# Substitutions in a nanobody facing a STAS/SEC14 domain

An arginine projects from one helix of our target, a STAS/SEC14 domain-containing protein from Bacteroidota. It offers a binder a charged tip for hydrogen bonds and a hydrocarbon stem to lean against. The binder here is a 115-residue nanobody. All structures and binding outcomes below are computed, not measured.

Target sequence: MSYSIEIDHVRKIVIHRHKGNIQRSELGDFWRELLAIKEFTERKYNLLTDYRKAKFSFSDEELEPVDTFLKSIKHIIDGKRNAVIVNDPDNYALTLLVGKESAKQVNFHVNLFSTEKAAFDYLM

Starting nanobody: QVQLVESGGALVQPGGSLRLSCAASGFTIKNLYLRWYRQAPGKEREWVAGMIDVFGSTSYEDSVKGRFTISRDDARNTVYLQMNSLKPEDTAVYYCNVLYEGNYWGQGTQVTVSS

Folding the sequences together gives this model.
């Protein structure tokens, strides 16, 4: 498995780290696992996503818009934050791949950072 | 009004196949989290299969992996469960579920695998 999920009960964060190529279906696998985690769905834990050692194997044009999916789970993600760590946080293609603009529509706050410290500071 | 209606459940012999359907009305299932559950007599409802099409992602409970396939037809607004190589242990009421600002369930369809 090219990603890991870890729960930090002290910071109240679900930590997702991906190493290697990211397949589109692995994003789906992650979301299904996340939606089974009560700390995220019921206990207001935020999300940290580390893609520094990862590379998307598909373009943003190959991913259908996530708007409908995110709206369907608004009751879970409303008010939550996802801090995404990438090597180039200003890369427009990455903002599309992580669904930053679609997330805004459902009050899900997705932001990109180049360091782990900045990402954790955002979630605190 | 939002409604899910399952159909296709039947009595089949071990090794047989069935295709279950779940027709949705009142909302569009495209790009939603779609699931199948089952409940055997006297047991709790258990997850069987799921899909999130926006990611091209499907997943299955270990005991059905390789035998069952979840799919959908957007034009008919319908979710399917193709069940092959059926075993007596697959006997249950099968329910479809859609996550759409909450959980929506169908009424269930009975599958009985018996010789």

Numbering runs sequentially along each chain, following no antibody scheme. The arginine is target Arg32. The nanobody's CDR2 loop lies across its helix and a second one carrying target Phe69, with CDR1 and CDR3 alongside. Each step alters the working design, the best sequence so far.

## Step 1: L32P/D53S/G102M

Binder Leu32 grazes target Thr68 and Ser72, binder Asp53 sits near the like charge of target Glu64, and binder Gly102 brushes target His75. The variant is predicted to bind less strongly than the starting design, which stays.

Ser53 has no steady partner, and Pro32 and Met102 make only marginal contact, though binder Glu101 gains a backbone hydrogen bond to target His75. Proline may strain CDR1, but the substitutions cannot be judged separately.

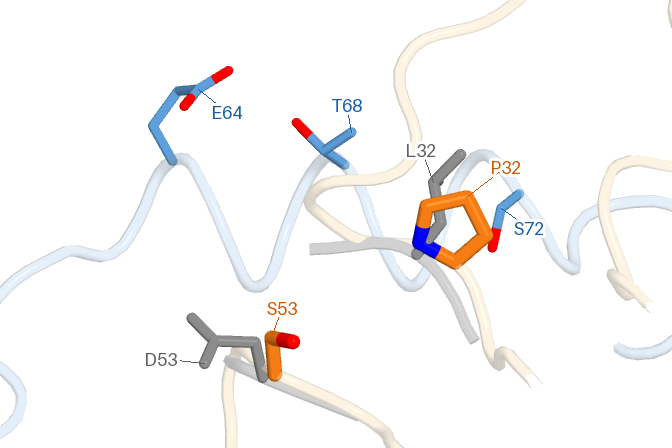
L32P and D53S near target Glu64, Thr68 and Ser72, with old side chains gray, new ones orange and target residues blue. Each close-up shows one of several predicted models, with close polar atoms joined by dashes; only those that persist from model to model count as bonds in the text.

## Step 2: L32D/V54I

Binder Leu32 skims target Thr68 and Ser72, while binder Val54 rests against target Glu64, Val66 and Phe69. With these substitutions, predicted affinity falls sharply.

No reliable bound arrangement emerges. A charge at position 32 or extra bulk at 54 could be responsible.

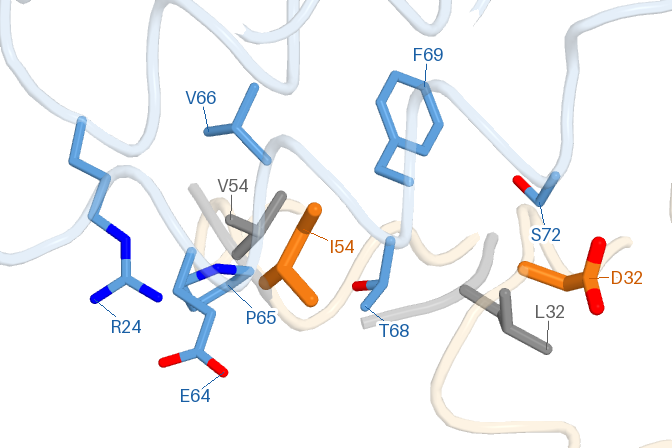
V54I and L32D with target residues including Glu64, Val66, Thr68 and Phe69.

## Step 3: N31R

Binder Asn31 leans on target Thr68. With arginine in its place, predicted binding roughly holds, and the working design keeps asparagine.

Arg31 retains that contact and forms a salt bridge with target Glu64. Competition from water may leave this pairing worth little.

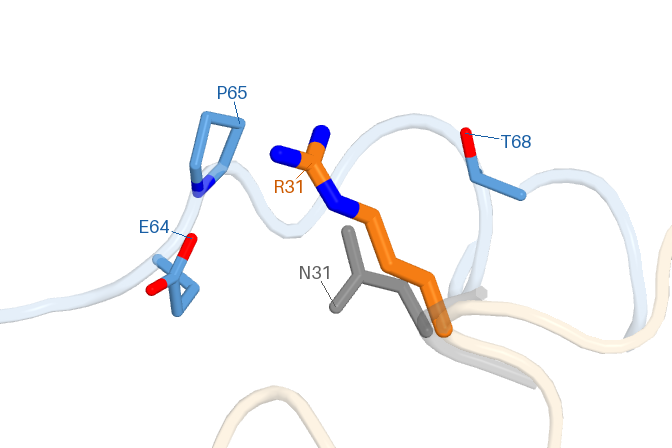
N31R beside target Glu64, Pro65 and Thr68.

## Step 4: S59P

Binder Ser59 hydrogen-bonds to target Arg32. Against the working design, S59P is predicted to make a poorer binder.

Proline touches the arginine without that bond. Binder Ile52 gains contact with target Gly28, but binder Phe55 and Tyr100 lose target Val66 and Ser72, respectively. The rigid ring may shift how the nanobody sits.

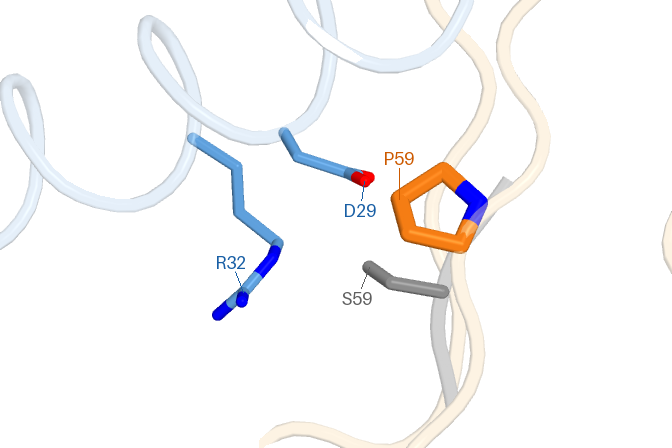
S59P beside target Asp29 and Arg32.

## Step 5: I52L

Binder Ile52 nestles against target Arg32 and Phe69. The leucine variant is predicted to bind more strongly and becomes the working design.

Leu52 has the same partners, so the contacts do not explain the gain. Moving the side chain's branch outward may give a more comfortable hydrophobic fit.

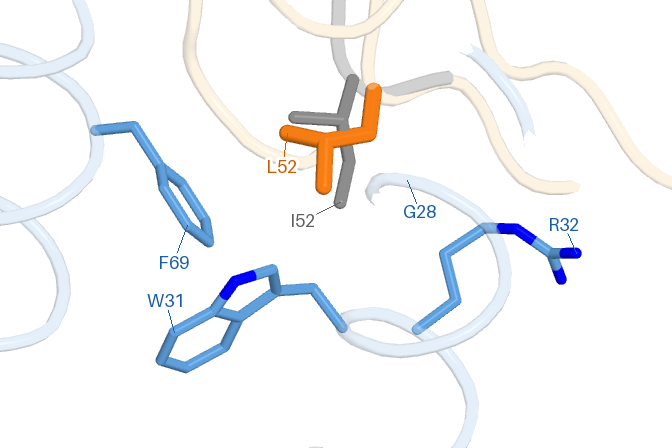
I52L among target Gly28, Trp31, Arg32 and Phe69.

## Step 6: L52I/S57E/L99D

Binder Leu52 meets target Arg32 and Phe69, binder Ser57 hydrogen-bonds to target Asp29 and Arg32, and binder Leu99 touches target Leu35, Ile73 and His75. When you make these substitutions, modelled affinity drops steeply.

Glu57 forms a salt bridge with target Arg32 but sits close to negatively charged Asp29. Asp99 bonds to the backbone of target His75 while giving up the hydrophobic contacts, and binder Phe55 loses its backbone bond to target Ser25. Poorly placed charges probably compound the return to Ile52.

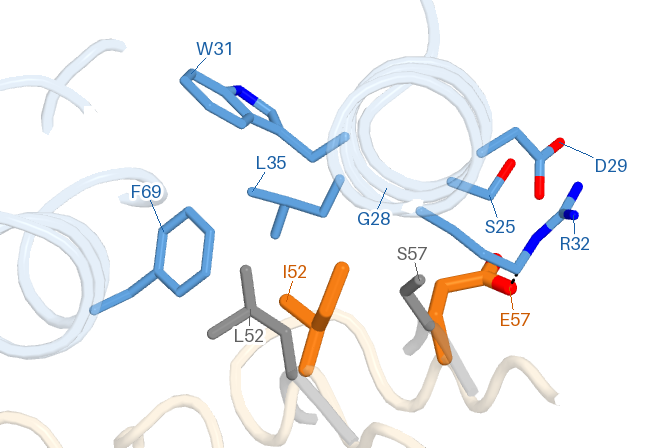
S57E and L52I near target Asp29, Arg32 and Phe69, with the old binder laid onto the new pose.

## Step 7: N31W/F55Y

Binder Asn31 touches target Thr68, and binder Phe55 lies among target Leu27, Gly28, Trp31, Val66 and Phe69. The computed consequence of this pair is weaker binding.

Yet contacts expand: the binder's new tryptophan adds target Glu64 and Pro65, while Tyr55 adds target Arg24 and Leu63 and hydrogen-bonds to target Trp31. These contacts do not account for the loss.

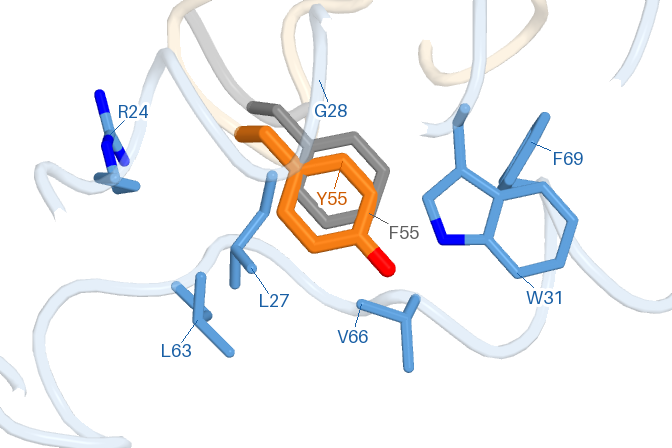
F55Y among target residues including Trp31, Leu63, Val66 and Phe69.

## Step 8: Y33E/V54K/S59W

Binder Tyr33 lies against target Arg32 and Leu35, binder Val54 meets target Glu64, Val66 and Phe69, and binder Ser59 bonds to target Arg32. The combination is predicted to leave a far poorer binder.

The variant cannot be placed with confidence. Putting charges at two packing positions is plausibly costly, and tryptophan may crowd the arginine.

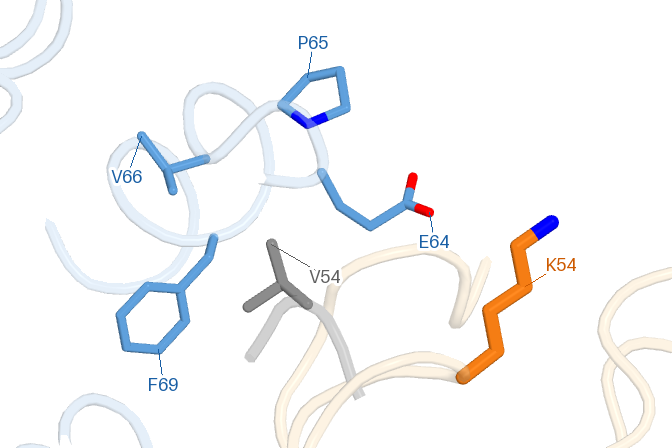
V54K laid onto the earlier design's pose, near target Glu64, Pro65, Val66 and Phe69.

## Step 9: T58I

Binder Thr58 has no consistent contact with the target. The variant is expected to bind about as strongly as the working design, which keeps threonine.

Ile58 finds no partner either, suggesting that this side chain lies outside the interface.

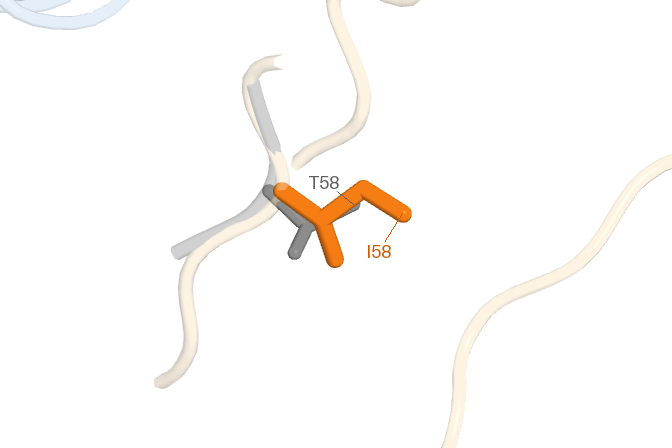
T58I, with no target residue close enough to draw.

## Step 10: L52E/G56L/L99Y

Binder Leu52 contacts target Arg32 and Phe69, binder Gly56 brushes target Arg24 and Ser25, and binder Leu99 meets target Leu35, Ile73 and His75. With all three replaced, predicted affinity plunges.

There is no dependable complex to inspect. Glutamate may be ill suited to the surface of target Phe69, and either larger side chain could add crowding.

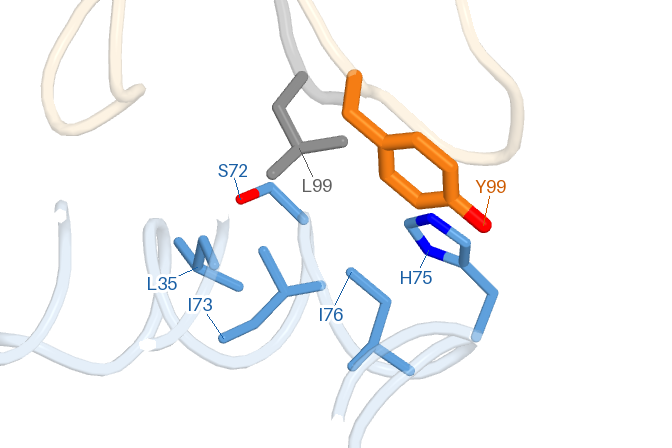
L99Y laid onto the earlier design's pose, near target Leu35, Ile73 and His75.

## Step 11: N31D/S57V/Y100T

Binder Asn31 rests on target Thr68, binder Ser57 bonds to target Asp29 and Arg32, and binder Tyr100 just reaches target Ser72. Here, modelled binding worsens greatly.

The bound position is uncertain. Valine lacks serine's hydrogen-bonding hydroxyl, which makes S57V a reasonable suspect, though its effect is not isolated.

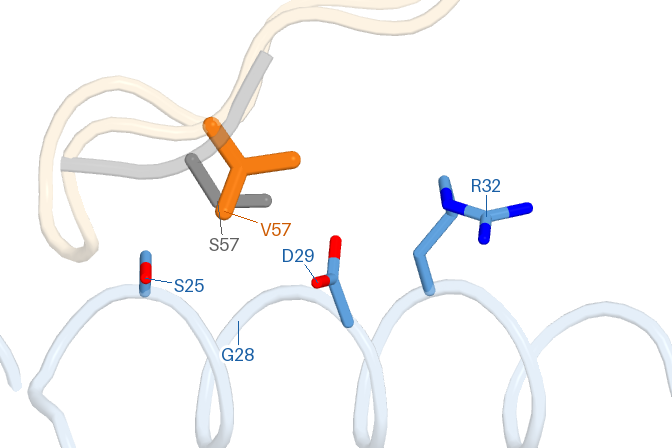
S57V beside target Ser25, Gly28, Asp29 and Arg32.

## Step 12: F55Y/S59G

Binder Phe55 covers the patch around target Trp31 and Phe69 and shares a backbone bond with target Ser25, while binder Ser59 bonds to target Arg32. The pair is predicted to give a better binder, and both substitutions are carried forward.

Tyr55 keeps the ring's packing, though the Ser25 bond is absent here. Gly59 hardly reaches target Arg32, which now bonds to the backbone of binder Thr58. Removing a side chain may make room for that bond. Since F55Y also appears in step 7, its companion substitution seems to matter.

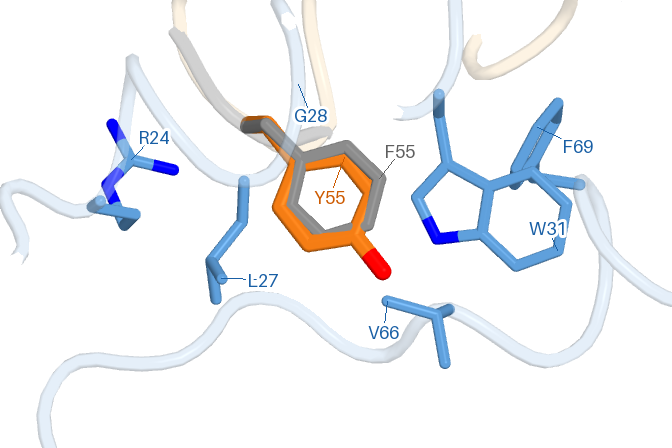
F55Y among target residues including Leu27, Trp31, Val66 and Phe69.

## Step 13: Y33H

Binder Tyr33 presses against target Arg32 and Leu35. The histidine variant is predicted to bind much less strongly than the working design.

No convincing complex results from this lone change. The smaller, more polar ring probably cannot replace tyrosine's broad contact with the arginine and leucine.

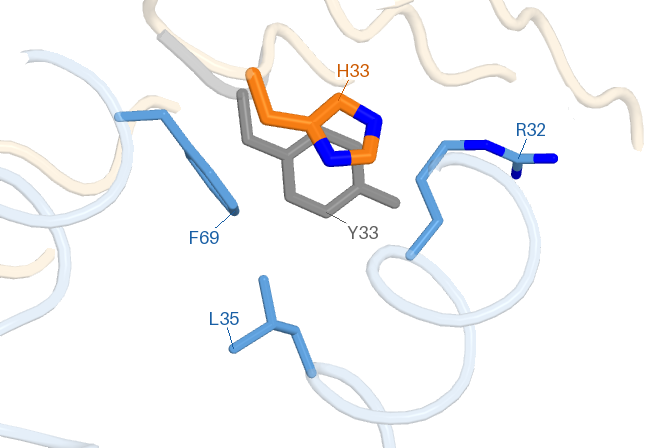
Y33H laid onto the earlier design's pose, near target Arg32, Leu35 and Phe69.

## Step 14: L32I/G56N/L99I

Binder Leu32 grazes target Thr68 and Ser72, binder Gly56 skims target Arg24 and Ser25, and binder Leu99 sits against target Leu35 and Ile73. When these substitutions go in, predicted affinity rises, and the working design takes all three.

Each new residue touches the target only lightly, while binder Tyr100 settles against target Ser72. A subtle adjustment of the loops is plausible, but no single substitution can claim the gain.

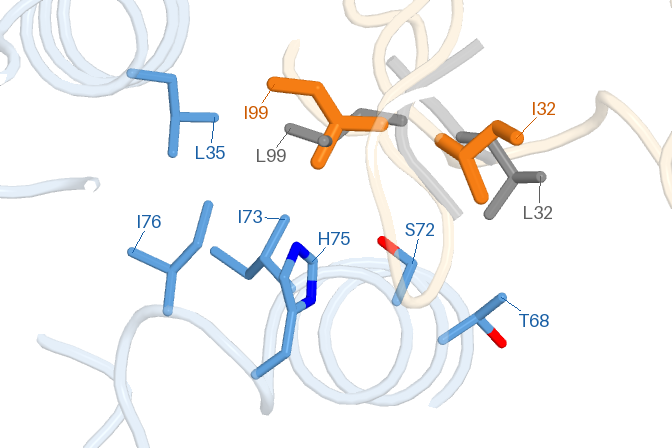
L99I and L32I near target residues including Leu35, Ser72 and Ile73.

## Step 15: I32F

Binder Ile32 has only glancing contact with target Ser72. With phenylalanine there, predicted binding worsens.

Phe32 lies against target Thr68 and Ser72, but binder Tyr100 loses its own contact with that serine. The larger ring may nudge CDR3 aside.

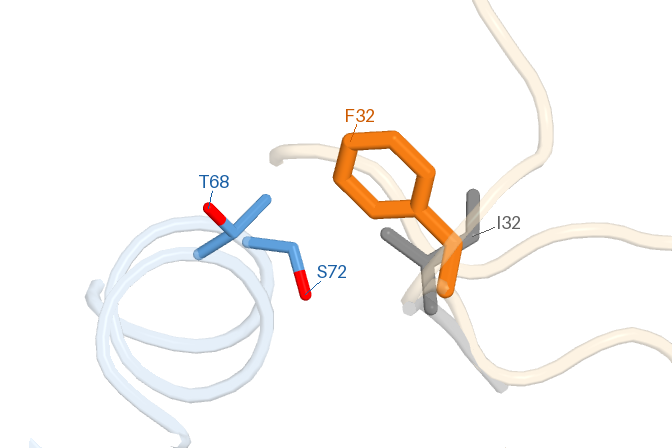
I32F beside target Thr68 and Ser72.

## Step 16: Y55R

In the working design, binder Tyr55 touches target Arg24, Leu27, Gly28, Trp31, Val66 and Phe69, and shares a backbone bond with target Ser25. Y55R is predicted to leave a much poorer binder.

Its placement on the target is unreliable. This largely hydrophobic patch accommodates phenylalanine and tyrosine, and likely offers little compensation for burying a charge.

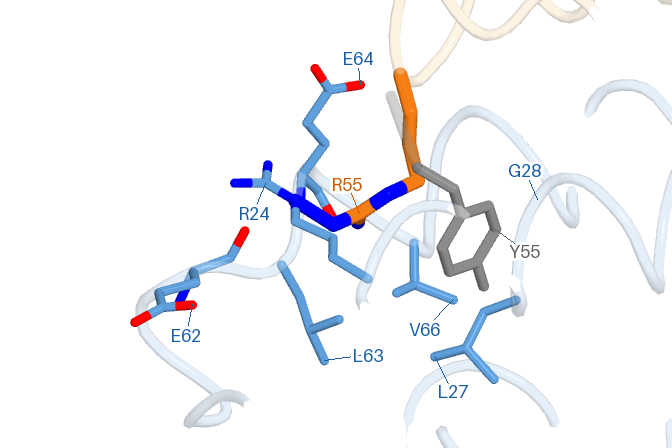
Y55R with target residues including Arg24, Leu27, Glu64 and Val66.

## Step 17: L52H/S57P/Y100W

Binder Leu52 contacts target Arg32 and Phe69, binder Ser57 bonds to target Asp29 and Arg32, and binder Tyr100 rests on target Ser72. The variant is computed to bind far less strongly and is set aside.

No trustworthy arrangement is found. Proline removes the serine hydroxyl and constrains CDR2, though the polar histidine or bulky tryptophan could also contribute.

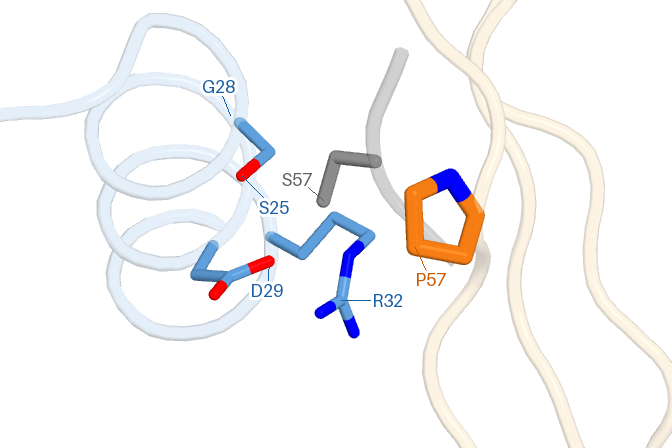
S57P laid onto the earlier design's pose, near target Ser25, Gly28, Asp29 and Arg32.

## The resulting design: L32I/I52L/F55Y/G56N/S59G/L99I

The best design comes from step 14 and includes the substitutions from steps 5 and 12. It is predicted to bind far better than the starting nanobody, with a confidently modelled interface.

Final sequence: QVQLVESGGALVQPGGSLRLSCAASGFTIKNIYLRWYRQAPGKEREWVAGMLDVYNSTGYEDSVKGRFTISRDDARNTVYLQMNSLKPEDTAVYYCNVIYEGNYWGQGTQVTVSS

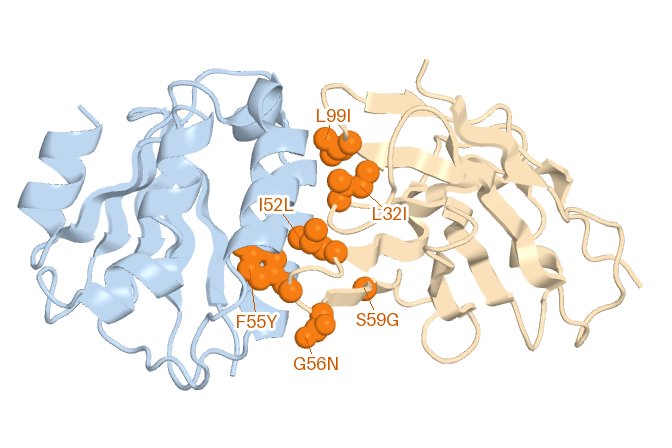
The whole final complex, with the target pale blue, the binder pale orange and side chains that differ from the start as orange spheres.

## What this target wants

The predictions favor an interface carried mainly by the binder's CDR2. They favor an aromatic ring at 55 against target Trp31, Val66 and Phe69, with valine retained beside it at 54, and leucine over isoleucine at 52. Around target Arg32, the preferred design uses binder Tyr33 for packing and the Thr58 backbone for hydrogen bonding, with glycine at 59. Small, neutral Ser57 on the binder bonds to both that arginine and target Asp29.

At the edge, binder Tyr100 and the CDR3 backbone meet target Ser72 and His75, while medium-sized aliphatic side chains appear to suit binder positions 32 and 99.

Single substitutions argue against histidine at binder position 33, arginine at 55, phenylalanine at 32 and proline at 59. Combined ones suggest, less firmly, keeping charges off the packing positions and leaving Ser57 alone. The predictions favor preserving this close fit over simply adding a salt bridge or a larger side chain.